# Mutating a minibinder against a MaoC family dehydratase

The target was a MaoC family dehydratase from *Sphingorhabdus lacus*.

Target sequence: MAGRYFNQWKIGDTVVHEIRRTVTETDNLLFSVMTHNPQPLHIDAEAARASEFGQILVNGTFTFSLMVGLSVGDTTLGTLVANLGYDKLVMPKPVFIGDTLRAETEVVGLKDSKSRPGAGVVTFLHRCLNQRDELVCSCERSALLKRSETA

Starting binder: GYETEKFIDEKGRVSYLVTEPDNGLTRADAKAFARRLHPDAFSIDVSKNKKTRTYTAFVVPKDSLQ

Backbone model:
């Protein structure tokens, strides 16, 4: 897998990322502890069992991070200058331990960078879906990408 | 058959714009087309453009990994 340059993207381009990931108990616990998130819903099975979910709820910020990570290999790997920001982050449905997640990415914006003439801004719409094809996470990511001269 | 256009970027990486007049082309078809021409590629990374309903197949050679 490899990233593409700014000028190799067009609005409406979509990528179906081929790597899928099953969320494990270790993933959720380690991420929550490492990021200092002590919500009982994520780390306390007794509290989670008593909740409306009936089981551990996977930390939504883990799901967000995984969604972006699943997109890297065939979008921005080796062509990224910097991430500029994330907008419209939503988690429409819960994620549980054992769910298998996949991602899709669409180019929804392109803008030349006047401050960096060798680069441009791509706005990606990232979508994360579970094994039942339900949307569990989405966001718009603005990425500053290198420009290819031969595009 | 397919209509194709070949591109080569500044690092020598090859990509193909793949179209079919009857719009029956799939991601798998575009991937198989590029794989046939580049059987030793590490991967064929495919995108579909939903506005033009075309595919771009990017050929990743084995020596492009970091």
């Amino acid at each position: 897998m490899a990233g593409r340059y700014f000028n190799q993207w067009k609005i409406g381009d979509t990528v179906v990322h081929e790597i899928r990931r099953t969320v494990t108990e270790t993933d959720n616990l380690l991420f929550s502890v490492m990021t200092h998130n002590p919500q009982p819903l994520h780390i306390d099975a007794e509290a989670a069992r008593a909740s409306e979910f009936g089981q551990i709820l996977v930390n939504g910020t883990f799901t967000f991070s995984l969604m972006v990570g699943l997109s890297v290999g065939d979008t921005t790997l080796g062509t990224l200058v910097a991430n500029l920001g994330y907008d419209k982050l939503v988690m429409p449905k819960p994620v549980f331990i054992g769910d298998t997640l996949r991602a899709e990415t669409e180019v929804v914006g392109l803008k030349d960078s006047k401050s960096r003439p060798g680069a441009g801004v791509v706005t990606f719409l990232h979508r994360c879906l579970n094994q039942r094809d339900e949307l569990v996470c989405s966001c718009e990511r603005s990425a500053l990408l290198k420009r290819s001269e031969t595009a | 058959g397919y209509e194709t256009e070949k591109f080569i970027d500044e690092k020598g990486r090859v990509s193909y714009l793949v179209t079919e007049p009857d719009n029956g082309l799939t991601r798998a078809d575009a991937k198989a087309f590029a794989r046939r021409l580049h059987p030793d590629a590490f991967s064929i990374d495919v995108s579909k453009n939903k506005k033009t309903r075309t595919y771009t197949a990017f050929v990743v050679p084995k020596d492009s990994l970091q």

Every structure and binding change here was computed by a prediction model, and none was measured.

## Candidate 1

The binder's lysine 48 went to tyrosine and phenylalanine 58 to histidine. In the starting design, the first baseline, Lys48 hydrogen-bonded through its backbone to target Thr14, while Phe58 rested against target Arg4 and Gln8.

Together, the mutations appeared to leave predicted affinity much lower. No reliable pose emerged, and neither could be blamed individually.

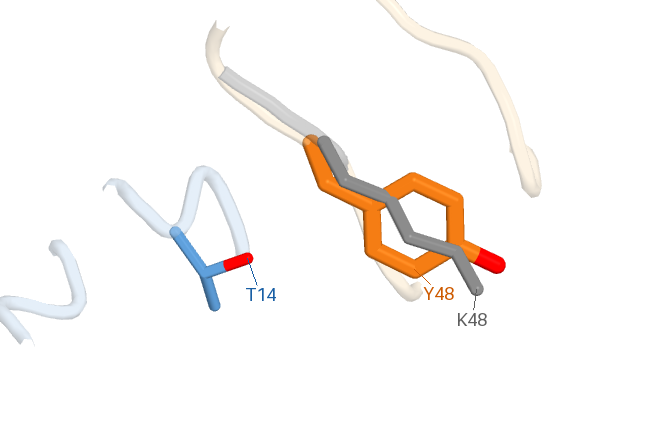
Lysine 48 to tyrosine near Thr14, overlaid on the earlier pose, with the old side chain gray, the new one orange and target residues blue. Each close-up shows one of several predicted models, with close polar atoms joined by dashes; the text goes by what most predictions agree on, which may be fewer bonds.

## Candidate 2

Glutamate 10 went to serine and lysine 48 to proline. Loop residue Glu10 hydrogen-bonded to target Glu149 and Thr150, despite sharing Glu149's charge. Lys48 paired with Thr14.

Predicted binding trailed the baseline badly, with no dependable pose. Proline lacks a backbone NH and could have disrupted strand pairing, though serine may also have contributed.

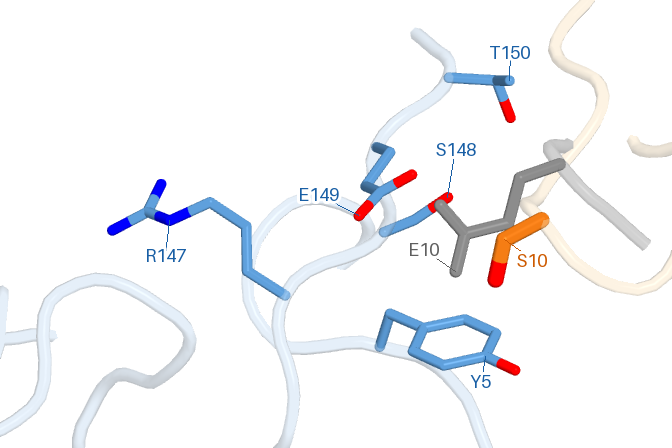
Glutamate 10 to serine, with target Tyr5, Glu149 and Thr150.

## Candidate 3

This candidate changed lysine 50 to arginine and leucine 65 to glutamine, both in loops. Lys50 bonded to the target's Gly12 backbone, touched Thr14 and formed a salt bridge with Glu106. Leu65 had no consistent partner.

Modelled binding was enhanced, and this became the baseline. Arg50 kept the backbone bond and salt bridge, while Gln65 grazed target Met1. Arginine's broad charged group may have suited Glu106, but neither mutation was isolated.

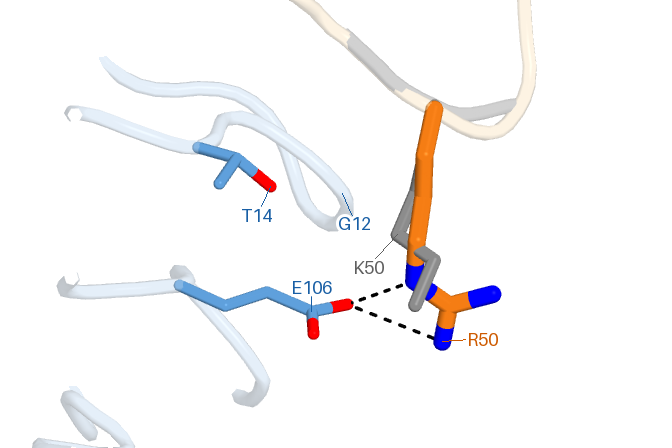
Lysine 50 to arginine, with target Gly12, Thr14 and Glu106.

## Candidate 4

Arginine 13 went to tyrosine and serine 47 to threonine. These strand residues hydrogen-bonded to the target's Gly3 backbone and Arg4, respectively.

The pair seemed to lower predicted affinity sharply, and the model could not place the binder with confidence. Tyrosine may have failed to replace arginine's bond, or threonine's extra methyl may have crowded Arg4.

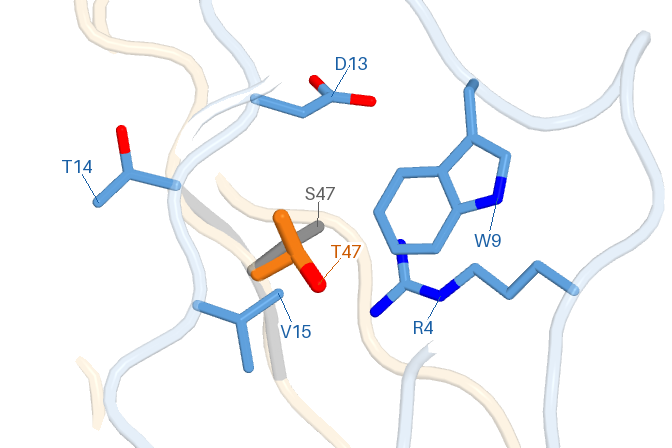
Serine 47 to threonine, overlaid on the earlier pose, with target Arg4, Thr14 and Val15.

## Candidate 5

Phenylalanine 58 went to histidine alone. In this baseline, the strand residue's ring lay against target Arg4.

Computed binding fell far behind the baseline, without a trustworthy pose. A smaller, more polar ring perhaps gave too little packing in this particular background.

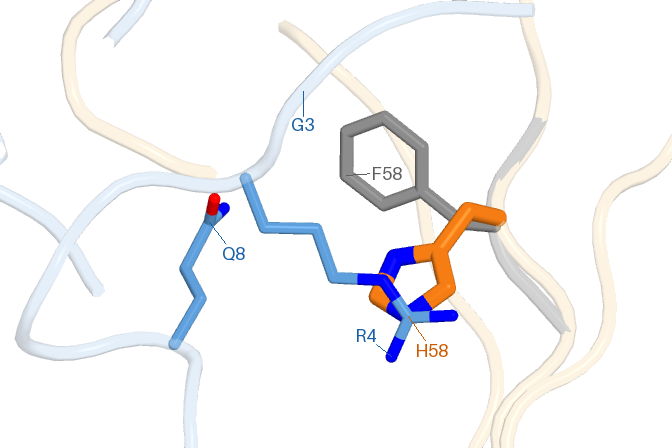
Phenylalanine 58 to histidine, overlaid on the earlier pose, with target Gly3, Arg4 and Gln8.

## Candidate 6

Next came glutamate 10 to leucine and lysine 51 to glutamate. Glu10 touched target Ser148 and bonded to Glu149's backbone, while loop residue Lys51 brushed target Ile11 and Gly12.

Predicted binding was greatly diminished, and the pose was uncertain. Leucine may have been too greasy for this polar patch, or the charge reversal at 51 may have been unfavorable.

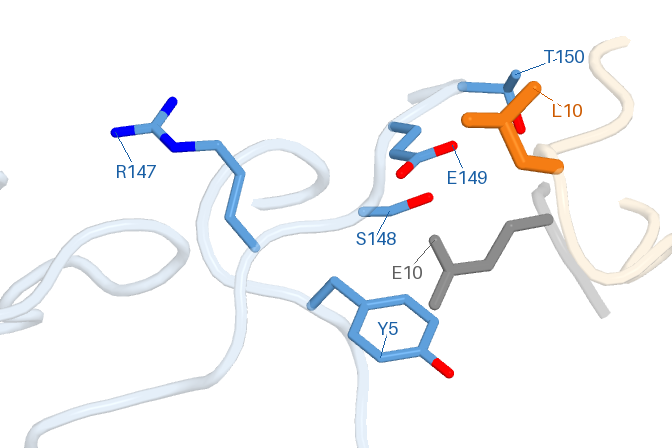
Glutamate 10 to leucine, with target Ser148, Glu149 and Thr150.

## Candidate 7

Aspartate 9 went to serine and arginine 13 to histidine. Asp9, on the first strand, hydrogen-bonded to target Gln8, and Arg13 to Gly3's backbone.

Expected affinity came out much lower, with no convincing pose. Both replacements were shorter and may have fallen short of their partners.

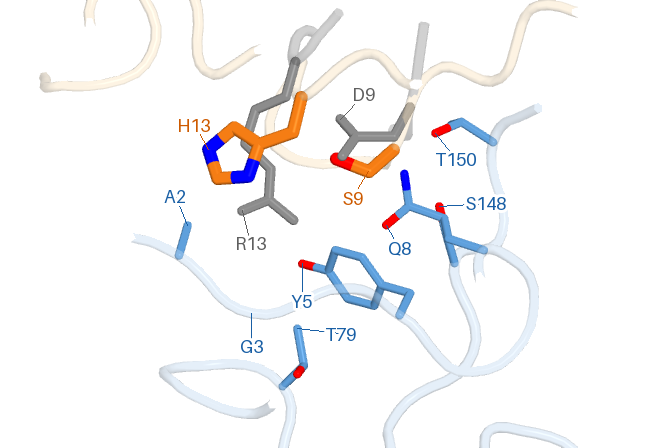
Aspartate 9 to serine and arginine 13 to histidine, with target Gly3, Tyr5 and Gln8.

## Candidate 8

Asparagine 49 went to aspartate and arginine 50 to alanine. Strand residue Asn49 lay against target Gly12 and hydrogen-bonded to Asp13 and Ile11's backbone. Arg50 formed the salt bridge with Glu106.

Predicted binding was far below the baseline's, and no pose was reliable. Aspartate would put negative charge beside Asp13, and alanine could not form the salt bridge, so either might have hurt.

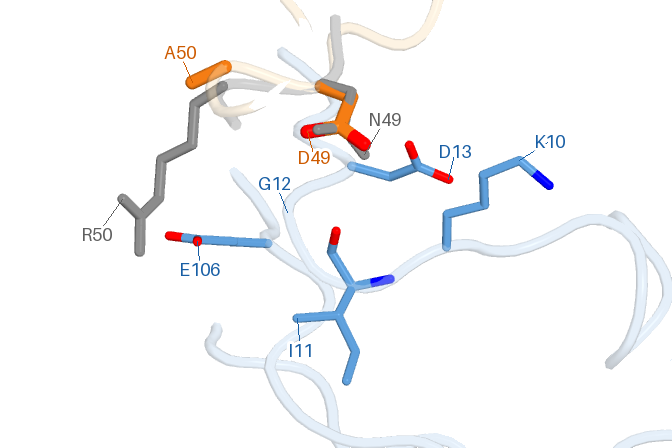
Asparagine 49 to aspartate and arginine 50 to alanine, overlaid on the earlier pose, with target Ile11, Asp13 and Glu106.

## Candidate 9

This candidate combined serine 43 to glycine with asparagine 49 to threonine. Ser43 bonded to the target's Met1 backbone, and Asn49, on the same strand, to Ile11 and Asp13.

Modelled binding dropped steeply, leaving no credible pose. Glycine may have loosened the strand, and threonine probably could not reproduce the amide's bonds.

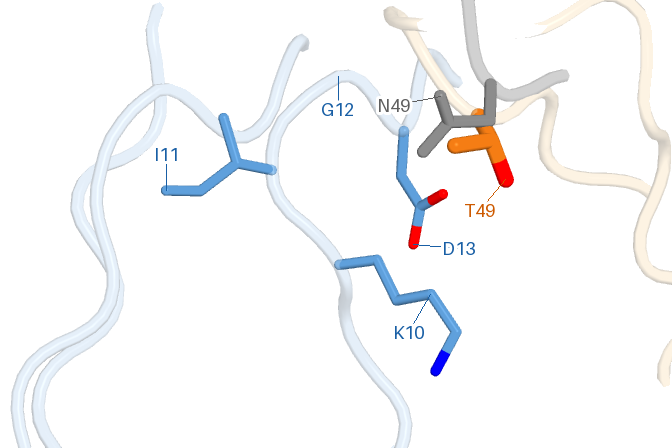
Asparagine 49 to threonine, overlaid on the earlier pose, with target Ile11, Gly12 and Asp13.

## Candidate 10

Phenylalanine 42 went to proline and aspartate 45 to phenylalanine, both on the third strand. Phe42 skimmed target Met1, while Asp45 touched Met1 and Asp74 and bonded to Ala2's backbone.

The pair apparently left predicted affinity far lower, with the placement unresolved. Proline could have distorted the strand, and phenylalanine could not supply a side-chain hydrogen bond.

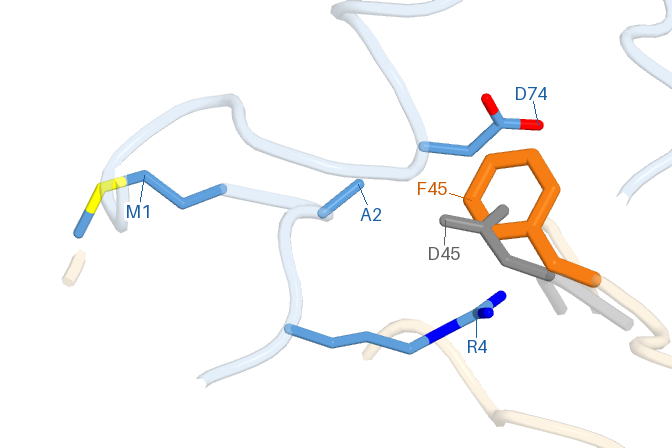
Aspartate 45 to phenylalanine, with target Met1, Ala2 and Asp74.

## Candidate 11

Phenylalanine 58 went to glutamine and glutamine 65 to aspartate. Phe58 leaned on target Arg4, and Gln65 had only glancing contact with Met1.

Computed binding lagged far behind the baseline, without a dependable pose. Losing a ring against arginine's flat guanidinium was a plausible cause, though not an isolated one.

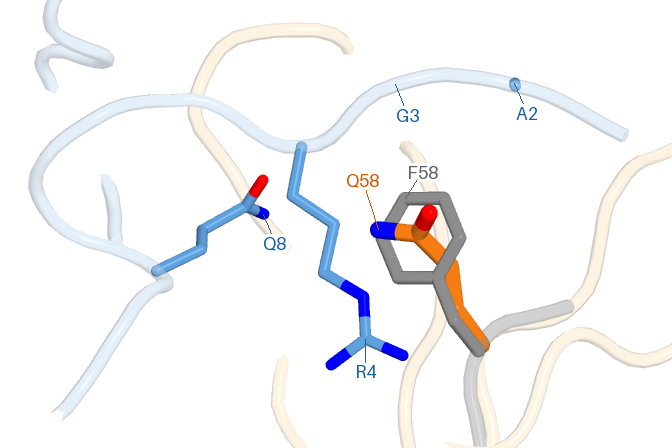
Phenylalanine 58 to glutamine, overlaid on the earlier pose, with target Arg4 and Gln8.

## Candidate 12

Here glutamate 10 went to aspartate and glutamate 20 to valine. Glu10 touched target Ser148 and bonded to Glu149's backbone, close to that residue's negative charge. Glu20, on the second strand, had no lasting target contact.

Predicted binding was greatly enhanced, and this became the baseline. Neither new residue held a steady contact. Instead, binder Lys6 gained a backbone bond with target Ala151, and binder Phe7 settled against target Gln8. Binder Asp9 lost its bond to Gln8, and Arg50 its Gly12 bond and Glu106 packing. Shortening residue 10 may have eased repulsion and let the first strand resettle, but valine's share was unknown.

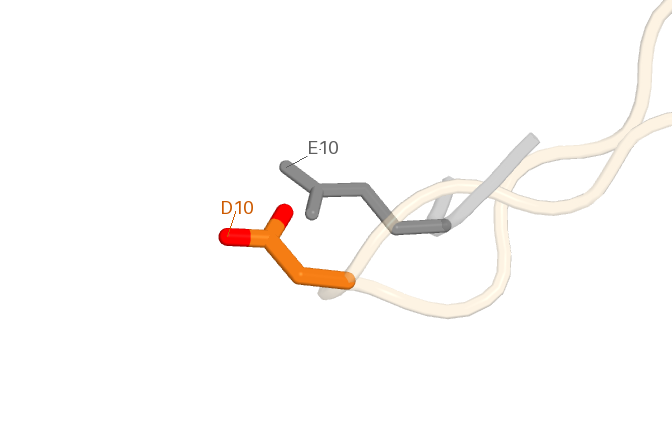
Glutamate 10 to aspartate, with the old binder overlaid on the new pose and no target residue near enough to draw.

## Candidate 13

Phenylalanine 58 went to histidine, again alone. Phe58 now lay against target Ala2, Gly3, Arg4 and Gln8.

This time the mutation appeared to raise predicted affinity, and it was carried forward. His58 stayed against Arg4 and hydrogen-bonded to Gln8. Binder Asp9 and Asp45 gained backbone-mediated bonds to target Ser148 and Arg4, although binder Arg13 approached the like-charged target Lys146. Given candidate 5, histidine probably helped only once the shifted interface let it combine ring packing with a hydrogen bond.

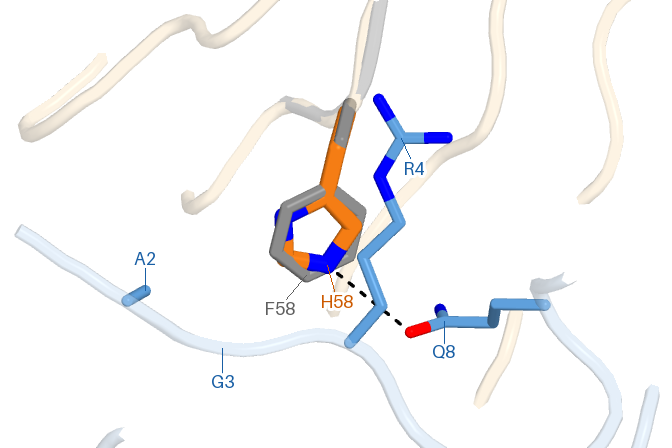
Phenylalanine 58 to histidine, with target Ala2, Gly3, Arg4 and Gln8.

## Candidate 14

Phenylalanine 7 and isoleucine 8, on the first strand, both went to leucine. Phe7 spanned target Asn7, Gln8 and Ser148 through Thr150. Ile8 touched Ala151 and bonded through its backbone to Ser148 and Glu149.

Modelled binding trailed the baseline by a wide margin. Leu7 reached only Gln8 and Thr150, and Leu8 kept only the Glu149 bond. The Asp9 bond to Ser148 and the His58 bond to Gln8 also disappeared. Losing the broad ring, the strand-favoring isoleucine, or both probably loosened this edge.

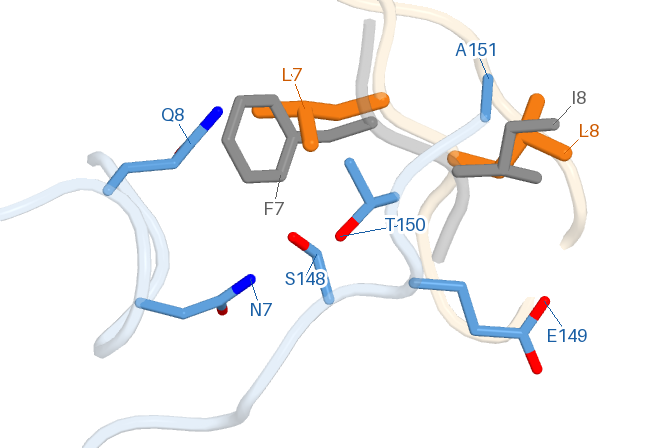
Phenylalanine 7 and isoleucine 8 to leucine, with target Asn7, Gln8 and Ser148 through Ala151.

## Candidate 15

This candidate paired lysine 6 to tyrosine with asparagine 49 to arginine. Lys6 lay against target Ala151 and bonded to its backbone, while Asn49 held Ile11 and Asp13.

Predicted binding was severely diminished, with no reliable pose. Despite complementing Asp13's charge, arginine may have been too long for asparagine's niche. Tyrosine's contribution could not be separated.

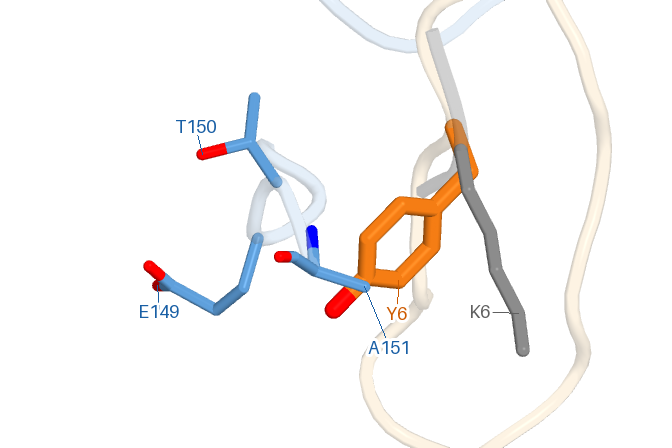
Lysine 6 to tyrosine, overlaid on the earlier pose, with target Glu149, Thr150 and Ala151.

## Candidate 16

Phenylalanine 7 went to methionine and lysine 48 to alanine. Phe7 bridged the target's two terminal segments, and Lys48 paired with Thr14's backbone.

The mutations seemed to leave predicted affinity much lower. Ala48 kept the backbone bond, while Met7 touched Asn7, Gln8 and Thr150 but missed Ser148 and Glu149. As with leucine, losing the ring was a likely cause, though alanine may also have weakened its strand.

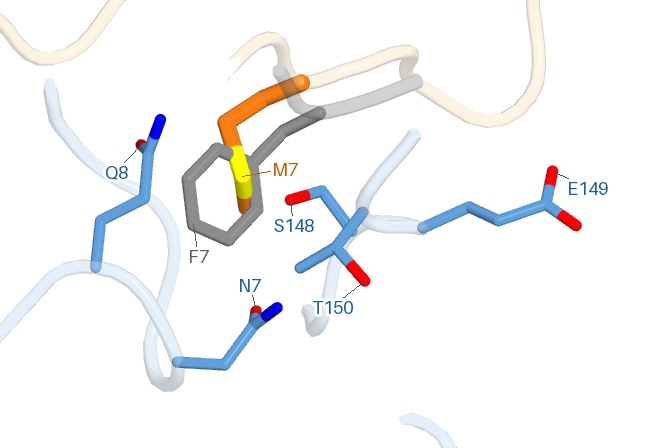
Phenylalanine 7 to methionine, with target Asn7, Gln8 and Ser148 through Thr150.

## What the predictions favor

Candidate 13 was the best design, with a confidently modelled interface and far better predicted binding than the start. It carried Asp10, Val20, Arg50, His58 and Gln65.

Final binder: GYETEKFIDDKGRVSYLVTVPDNGLTRADAKAFARRLHPDAFSIDVSKNRKTRTYTAHVVPKDSQQ

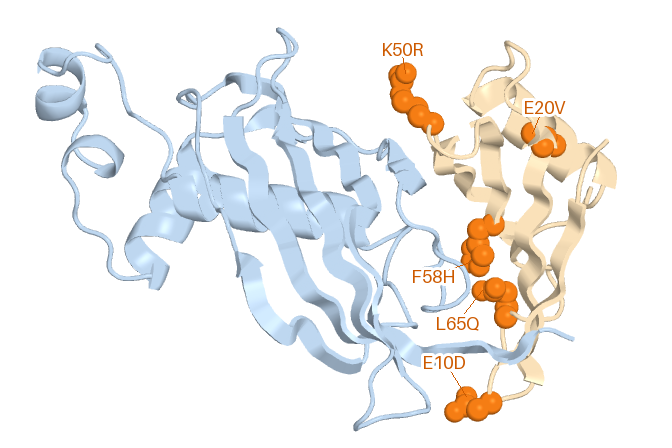
The final complex, with the target pale blue, the binder pale orange and side chains differing from the start as orange spheres.

The predictions favored backbone pairing at two sites: binder residues 6 to 9 along target Ser148 to Ala151, and binder residue 48 against target Thr14. The preferred side chains were a broad aromatic at 7, isoleucine at 8 and a compact amide at 49 for target Ile11 and Asp13. Position 58 suited a ring against target Arg4, with histidine favored only alongside Asp10 and Val20. The binder also retained small polar residues at 45 and 47 near Arg4, Arg27 against target Val16, and a salt bridge from Lys31 to target Glu18.

The results argued against prolines in the strands, non-aromatic residues at 7 or 58, replacing Asn49, and possibly a long acidic side chain near target Glu149. Most of these lessons came from paired mutations, so they remained inferences.